The target is a DUF7674 domain-containing protein from the Acinetobacter calcoaceticus/baumannii complex.

Target sequence: MTNTEEFFERVLREIPELRNFYQDELNYWAPEKPPLTLFMSNFARELLTLNIDNELLIKILNLIELAISSSNDNLSNAVATGFLETLYFNFPKESKESFHSILGEKARDHIDRLASFYG

Starting binder: MEKSELKSIAKFIAEEVLEEMKDNPKELLKQARSVPIKGKLNPDTPLGKIIQKYLDGIFDEKEKGMIIPWTIEYLFEELRKQ

Backbone model:
């Protein structure tokens, strides 16, 4: 995974229902790009409005792991800080432990450092 | 107003927020994460109150819709360094 556009497109292939939100935000900000970290955060919030099953969630978590593992700091920082943190922080409380258990290694390490920091 | 000027204003506001909330960076990050990309602030939060102080009576809704999201983006950028 090489850039943020690829991350968005790969998520949109798995969850086409996000396409209208994604395109509307691009259109609103055009010809400039949206503020990236906030866009990632709001993309995660929009995902959480959908009824996605565990199989689909695991696919999204694999994409997050690929993005966080990237040497592209713009990609890895935006996905970690914007998308992953928002998804975790706003995930239903009753399911947070289950969500945490299926995170990839780098995503879990990121969340564990953040959760320890918040106490 | 030009977009570059609005971004400069957003950077200034983000710097003021960081100074005013310097003792509570974890709470600041939590509040920033809750802001929608279209820029509606929660006026009941410290973050919302500080940002509104710099916008009220000065900028129209279109300008606020550009300034607020960029303010939040600059906050994410700076908090990442901590």

All structures and outcomes here are computed predictions, plausible but unverified by measurement.

Problem: The first step changes binder methionine 66, which rests against target Trp29, to phenylalanine. Is any binding penalty predicted?

Solution: None; the prediction is a large bonus, and this becomes the best design so far. Phe66 meets both Tyr28 and Trp29 on a target helix, and its ring probably suits this aromatic pair. The binder also shifts, bringing its Lys3 against target Trp29.

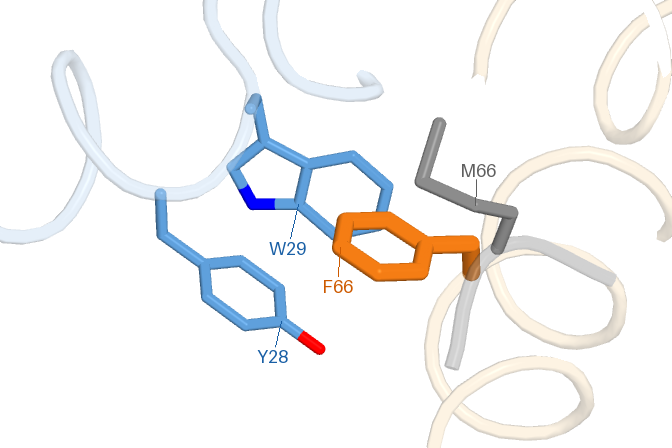
Methionine 66 to phenylalanine beside target Tyr28 and Trp29, with the old side chain gray, the new one orange and target residues blue. Here and below, any dashes link polar atoms that lie close in one sampled model; some don't hold up in repeat predictions, and the text doesn't count them.

Problem: The binder's replacements are leucine 29 to tyrosine and arginine 80 to lysine. The leucine touches target Phe117, and the arginine grazes target Asn77. How is the computed favourability of binding affected?

Solution: It drops sharply. Tyr29 hydrogen-bonds to target Glu85 and Lys80 remains peripheral, but binder Lys30 and Arg33 lose target Phe117. The bulkier ring may unsettle its neighbours, though neither replacement is tested alone.

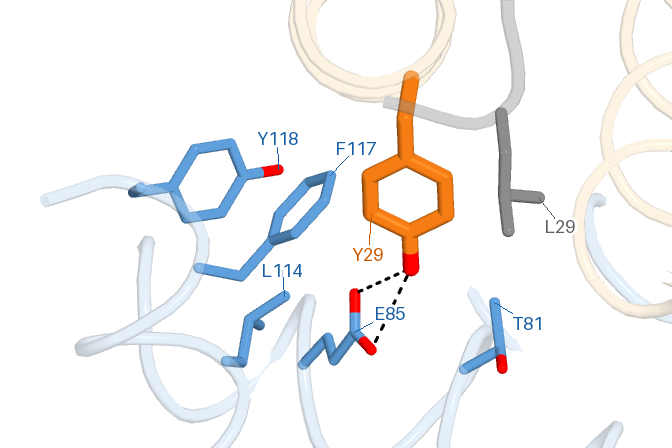
Leucine 29 to tyrosine, near target Glu85, Phe117 and Tyr118.

Problem: Binder Lys26 skims target Phe117, while binder Pro69 nestles among target Trp29, Pro35 and Leu38. Do lysine 26 to leucine and proline 69 to serine make the modelled binder stickier?

Solution: No, it is predicted to be less sticky. The binder shifts and Leu26 reaches target Tyr118, but Ser69 keeps only Trp29. A small polar side chain may fill this hydrophobic spot poorly.

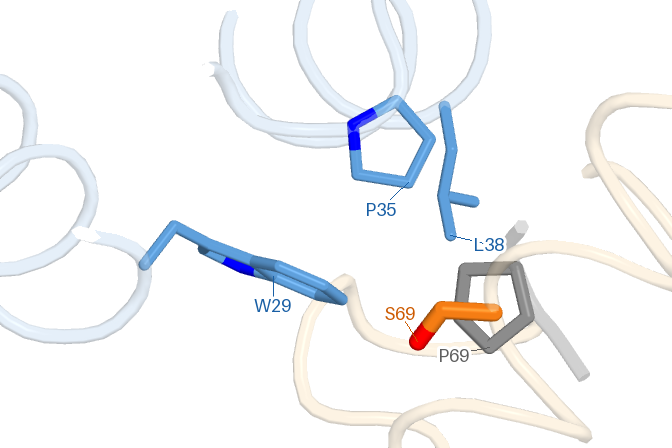
Proline 69 to serine, with target Trp29, Pro35 and Leu38.

Problem: Binder Arg33 forms a salt bridge with target Glu85 and lies against Phe117 and Tyr118; binder Ile72 touches target Leu38. Are arginine 33 to valine and isoleucine 72 to valine likely to reinforce the interaction?

Solution: No, they are expected to undermine it greatly. Val72 still meets Leu38, but Val33 hardly reaches the target, and the binder moves. Shortening both side chains probably leaves too little support.

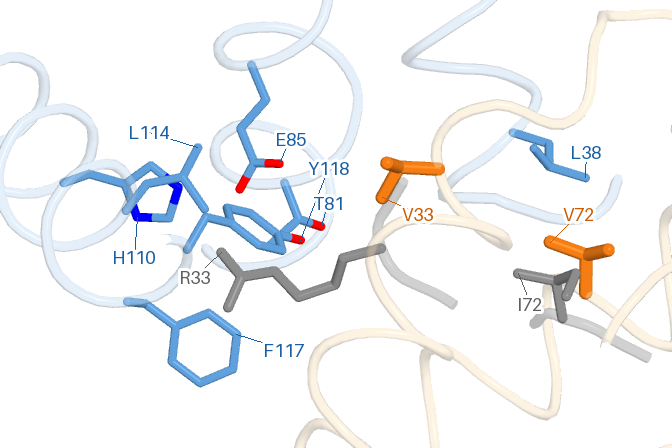
Arginine 33 and isoleucine 72 to valine, with target Leu38, Glu85, Phe117 and Tyr118.

Problem: This step changes binder glycine 39 to lysine and glutamate 73 to leucine. The glycine brushes target Arg45; the glutamate lies along target Pro35, Leu36 and Thr37, hydrogen-bonding to the threonine's backbone and side chain. Any predicted binding penalty?

Solution: Yes, a large one, and no reliable bound arrangement emerges. Leucine's side chain cannot make those hydrogen bonds, although losing a flexible loop glycine may also matter.

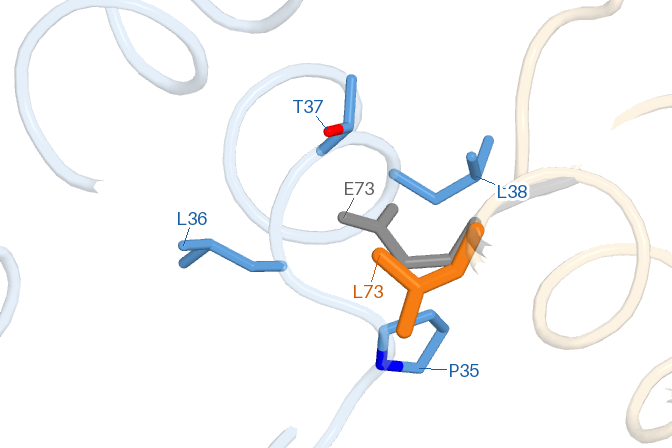
Glutamate 73 to leucine, overlaid on the earlier design's pose beside target Pro35 through Leu38.

Problem: Binder Phe66 leans on target Tyr28 and Trp29, and binder Glu73 bonds to target Thr37. How do phenylalanine 66 to histidine and glutamate 73 to aspartate affect predicted thermodynamic favourability?

Solution: It falls steeply. His66 keeps both aromatic partners and Asp73 bonds to the target backbone, so the contacts explain little. The shorter acid does lose the bond to Thr37's side chain, which may contribute.

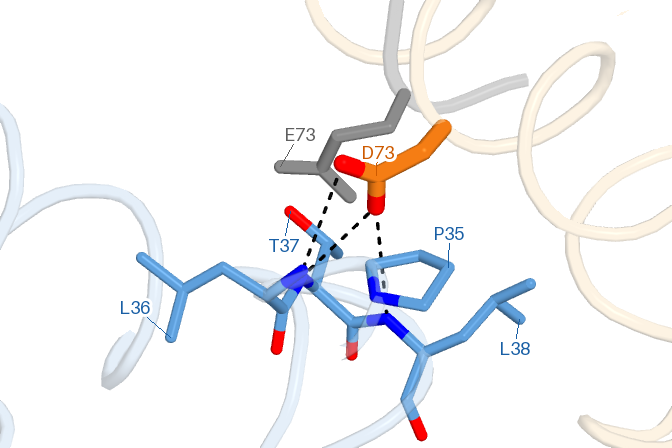
Glutamate 73 to aspartate, with target Pro35 through Leu38.

Problem: Binder Arg33 pairs with target Glu85, while binder Lys38 only grazes target Arg45. Should arginine 33 to tyrosine and lysine 38 to leucine make the binder stickier?

Solution: No, predicted stickiness is about equal, and neither is kept. Both new side chains touch the target only lightly. The salt bridge disappears, perhaps offset by new hydrogen bonds from binder Arg80 to target Thr37 and Thr81.

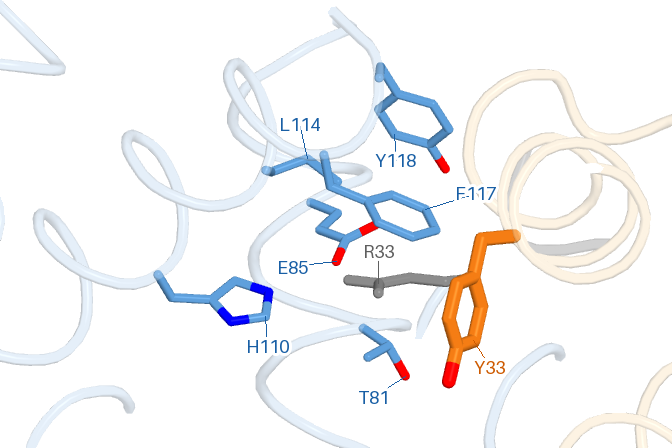
Arginine 33 to tyrosine, near target Thr81, Glu85, Phe117 and Tyr118.

Problem: Binder Ile72 contacts target Leu38, and its neighbour Glu73 bonds to target Thr37. Is the interaction likely to be reinforced by isoleucine 72 to methionine and glutamate 73 to lysine?

Solution: No, it is likely to be badly undermined, and the binder cannot be placed with confidence. Lysine reverses the charge and cannot accept hydrogen bonds from backbone NH groups, a plausible cause, though methionine may share the blame.

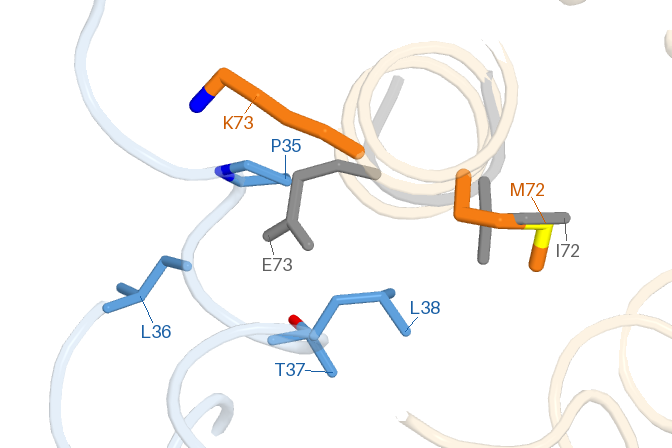
Isoleucine 72 to methionine and glutamate 73 to lysine, overlaid on the earlier design's pose beside target Pro35 through Leu38.

Problem: The binder's replacements are proline 36 to alanine and arginine 80 to asparagine. The proline touches target Leu38 and bonds through its backbone to target Ser41 and Arg45; the arginine skims target Asn77. Is a binding penalty expected?

Solution: None; a bonus is predicted, and both join Phe66 in the best design so far. Ala36 keeps only the Arg45 bond, and Asn80 has no lasting contact. Binder Gly65 and Glu73 gain hydrogen bonds to target Tyr28 and Leu38 respectively, so the pair's benefit may be indirect.

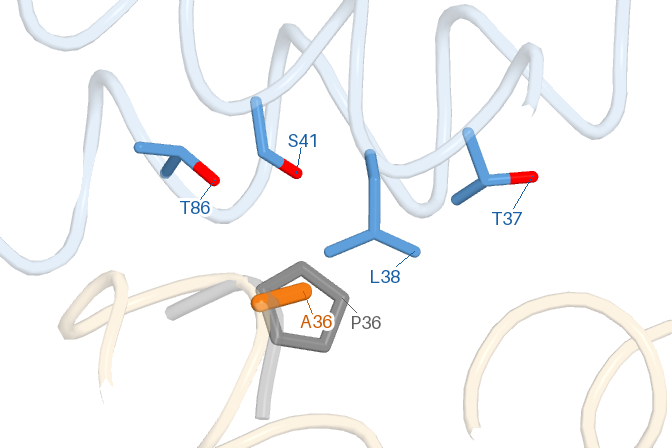
Proline 36 to alanine, near target Thr37, Leu38, Ser41 and Thr86.

Problem: Binder Glu73 now hydrogen-bonds to target Thr37 and Leu38. What does glutamate 73 to glutamine do to the computed favourability of binding?

Solution: It is essentially unaffected, so glutamate stays. Gln73 preserves those bonds and adds one to the backbone of target Leu36. This lone replacement suggests that reach and hydrogen bonding matter more here than negative charge.

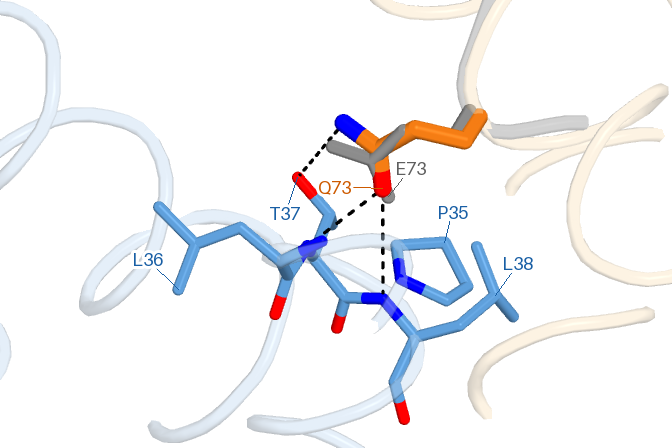
Glutamate 73 to glutamine, with target Pro35 through Leu38.

Problem: Binder Ala36 bonds through its backbone to target Arg45, and binder Phe66 covers target Tyr28 and Trp29. Do alanine 36 to isoleucine and phenylalanine 66 to asparagine raise predicted stickiness?

Solution: No, it stays about level, and the pair is dropped. Asn66 loses Tyr28, while Ile36 gains target Thr37, Leu38 and a backbone bond to Ser41. The gain and loss may cancel.

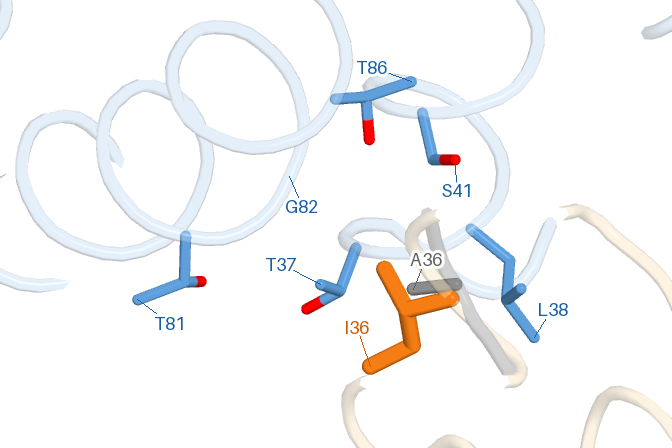
Alanine 36 to isoleucine, near target Thr37, Leu38 and Ser41.

Problem: The backbone of binder Gly65 hydrogen-bonds to target Tyr28. Is glycine 65 to glutamate likely to reinforce the interaction?

Solution: No, it is likely left as is, and glycine remains. Glu65 also bonds to Tyr28, apparently trading one hydrogen bond for another.

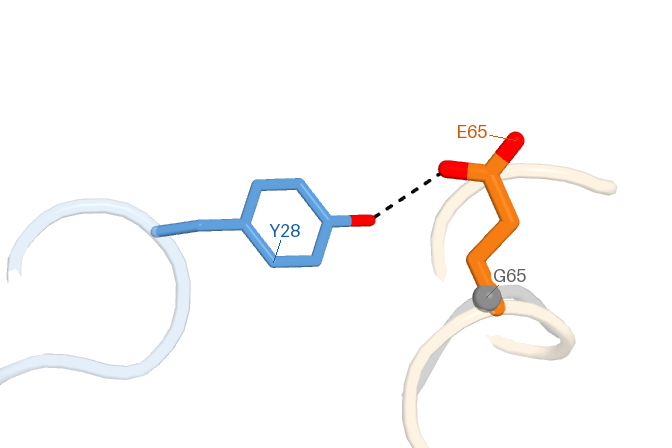
Glycine 65 to glutamate, beside target Tyr28.

Problem: This step changes binder phenylalanine 66 and glutamate 73 to tyrosine. The former touches target Tyr28 and Trp29, and the latter bonds to target Thr37 and Leu38. Any modelled binding penalty?

Solution: Yes, a penalty. Tyr66 retains both partners and adds a hydrogen bond, but Tyr73 touches only target Pro35. Its rigid ring probably cannot put an oxygen where glutamate does.

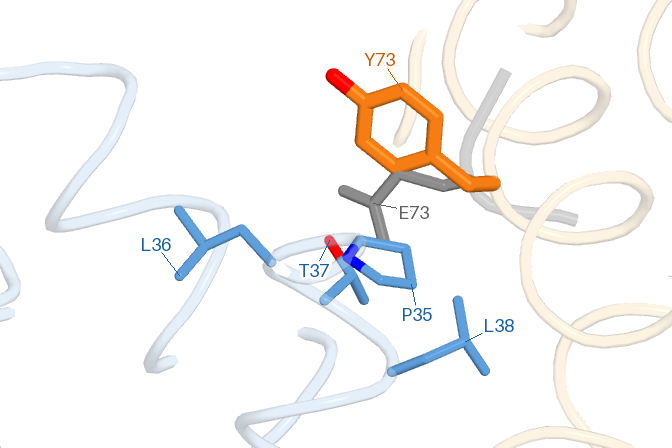
Glutamate 73 to tyrosine, with target Pro35 through Leu38.

Problem: Binder Arg33 contacts target Glu85, Leu114 and Phe117, while binder Glu73 spans target Pro35 through Leu38. How does predicted favourability respond to arginine 33 to glutamine and glutamate 73 to asparagine?

Solution: It goes down. Gln33 exchanges the salt bridge for hydrogen bonds to target Glu85 and Tyr118. Asn73 keeps only Pro35 and seems too short to do what glutamine can, though either replacement could contribute.

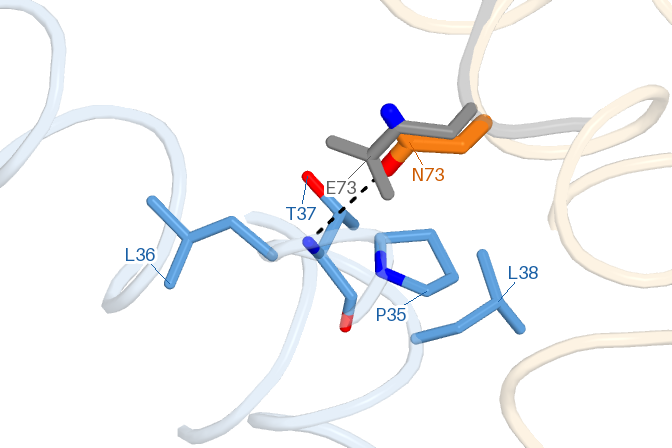
Glutamate 73 to asparagine, with target Pro35 through Leu38.

Problem: Binder Phe66 meets target Tyr28 and Trp29, and binder Phe76 meets target Thr37, Leu38 and Thr81. Do phenylalanine 66 to tyrosine and phenylalanine 76 to leucine make the modelled binder stickier?

Solution: No, it is predicted to be about as sticky, and neither is adopted. Tyr66 adds a hydrogen bond to Tyr28's backbone, possibly compensating for the smaller Leu76, which retains only Thr37.

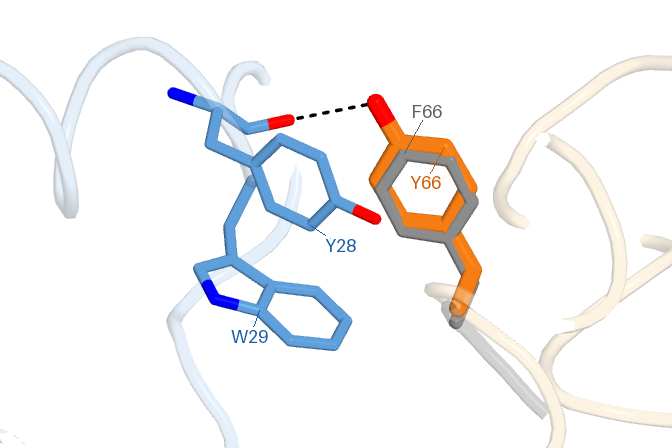
Phenylalanine 66 to tyrosine, beside target Tyr28 and Trp29.

Problem: Binder Lys62 makes glancing contact with target Tyr28. Is lysine 62 to arginine expected to reinforce the interaction?

Solution: No, little change is predicted, and lysine stays. Arg62 is just as marginal, so exchanging one positive side chain for another probably matters little.

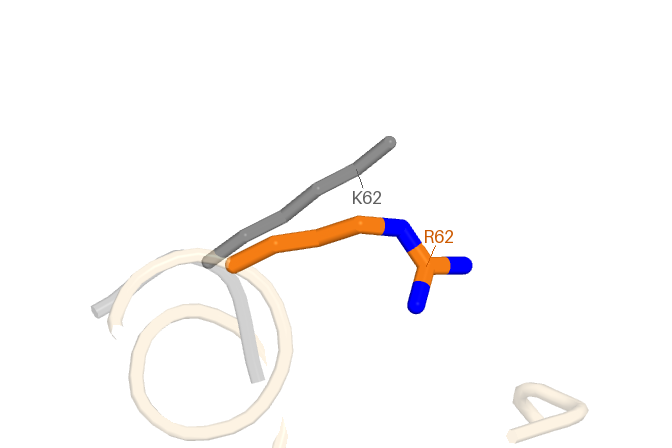
Lysine 62 to arginine, with no target residue near enough to draw.

Problem: The binder's replacements are arginine 33 to tyrosine and alanine 36 to histidine. The arginine pairs with target Glu85, and the alanine's backbone bonds to target Arg45. Is any binding penalty predicted?

Solution: Yes, a heavy one. Tyr33 rests on target Thr81, without the salt bridge. His36 reaches target Thr37 and Leu38, while binder Ile72, Glu73 and Phe76 lose their packing against Leu38. Since Tyr33 is tolerated in an earlier pairing, crowding by histidine is a plausible but unproven cause.

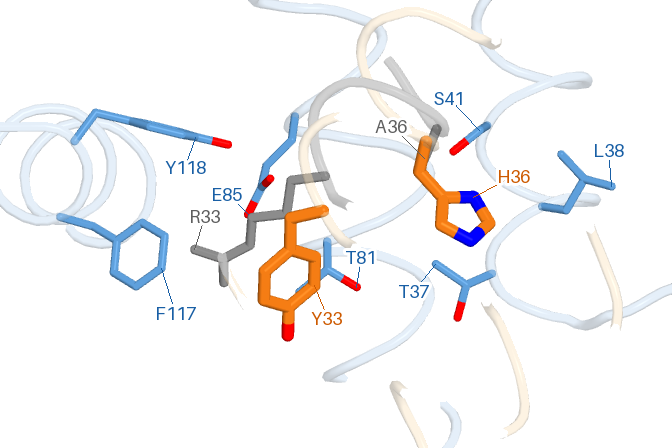
Arginine 33 to tyrosine and alanine 36 to histidine, with target Thr37, Leu38, Thr81 and Glu85.

The best design overall carries methionine 66 to phenylalanine, proline 36 to alanine and arginine 80 to asparagine. Its interface is confidently modelled, and it is predicted to bind far better than the starting binder.

Final binder: MEKSELKSIAKFIAEEVLEEMKDNPKELLKQARSVAIKGKLNPDTPLGKIIQKYLDGIFDEKEKGFIIPWTIEYLFEELNKQ

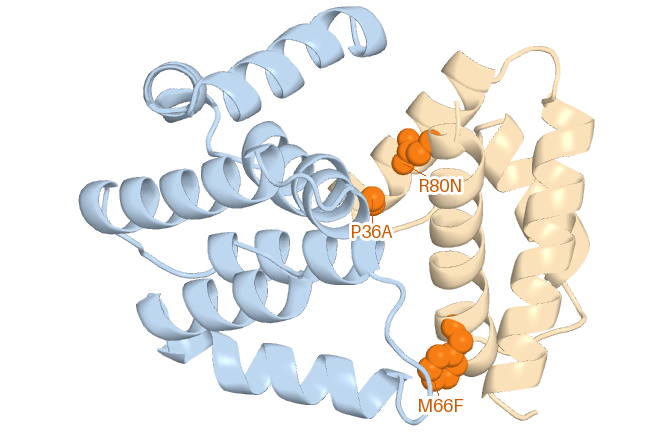
The final complex, with the target pale blue, the binder pale orange and side chains that differ from the start as orange spheres.

The predictions favour an aromatic ring at binder position 66, against target Tyr28 and Trp29, with the clearest support for phenylalanine. At binder position 73 they favour glutamate or glutamine, long enough to hydrogen-bond to both the target backbone and Thr37's side chain. Around these, binder Pro69, Trp70, Ile72 and Phe76 supply hydrophobic cover for target Trp29, Pro35 and Leu38.

On the binder's second helix, the favoured design keeps Arg33 opposite target Glu85 and has a small Ala36, whose benefit is seen only together with Asn80. The changes to avoid, all inferred from paired replacements, are shorter, hydrophobic, aromatic or positive side chains at binder position 73, serine at 69, valine at 33, and rings at 29 or 36 that may disturb neighbouring contacts.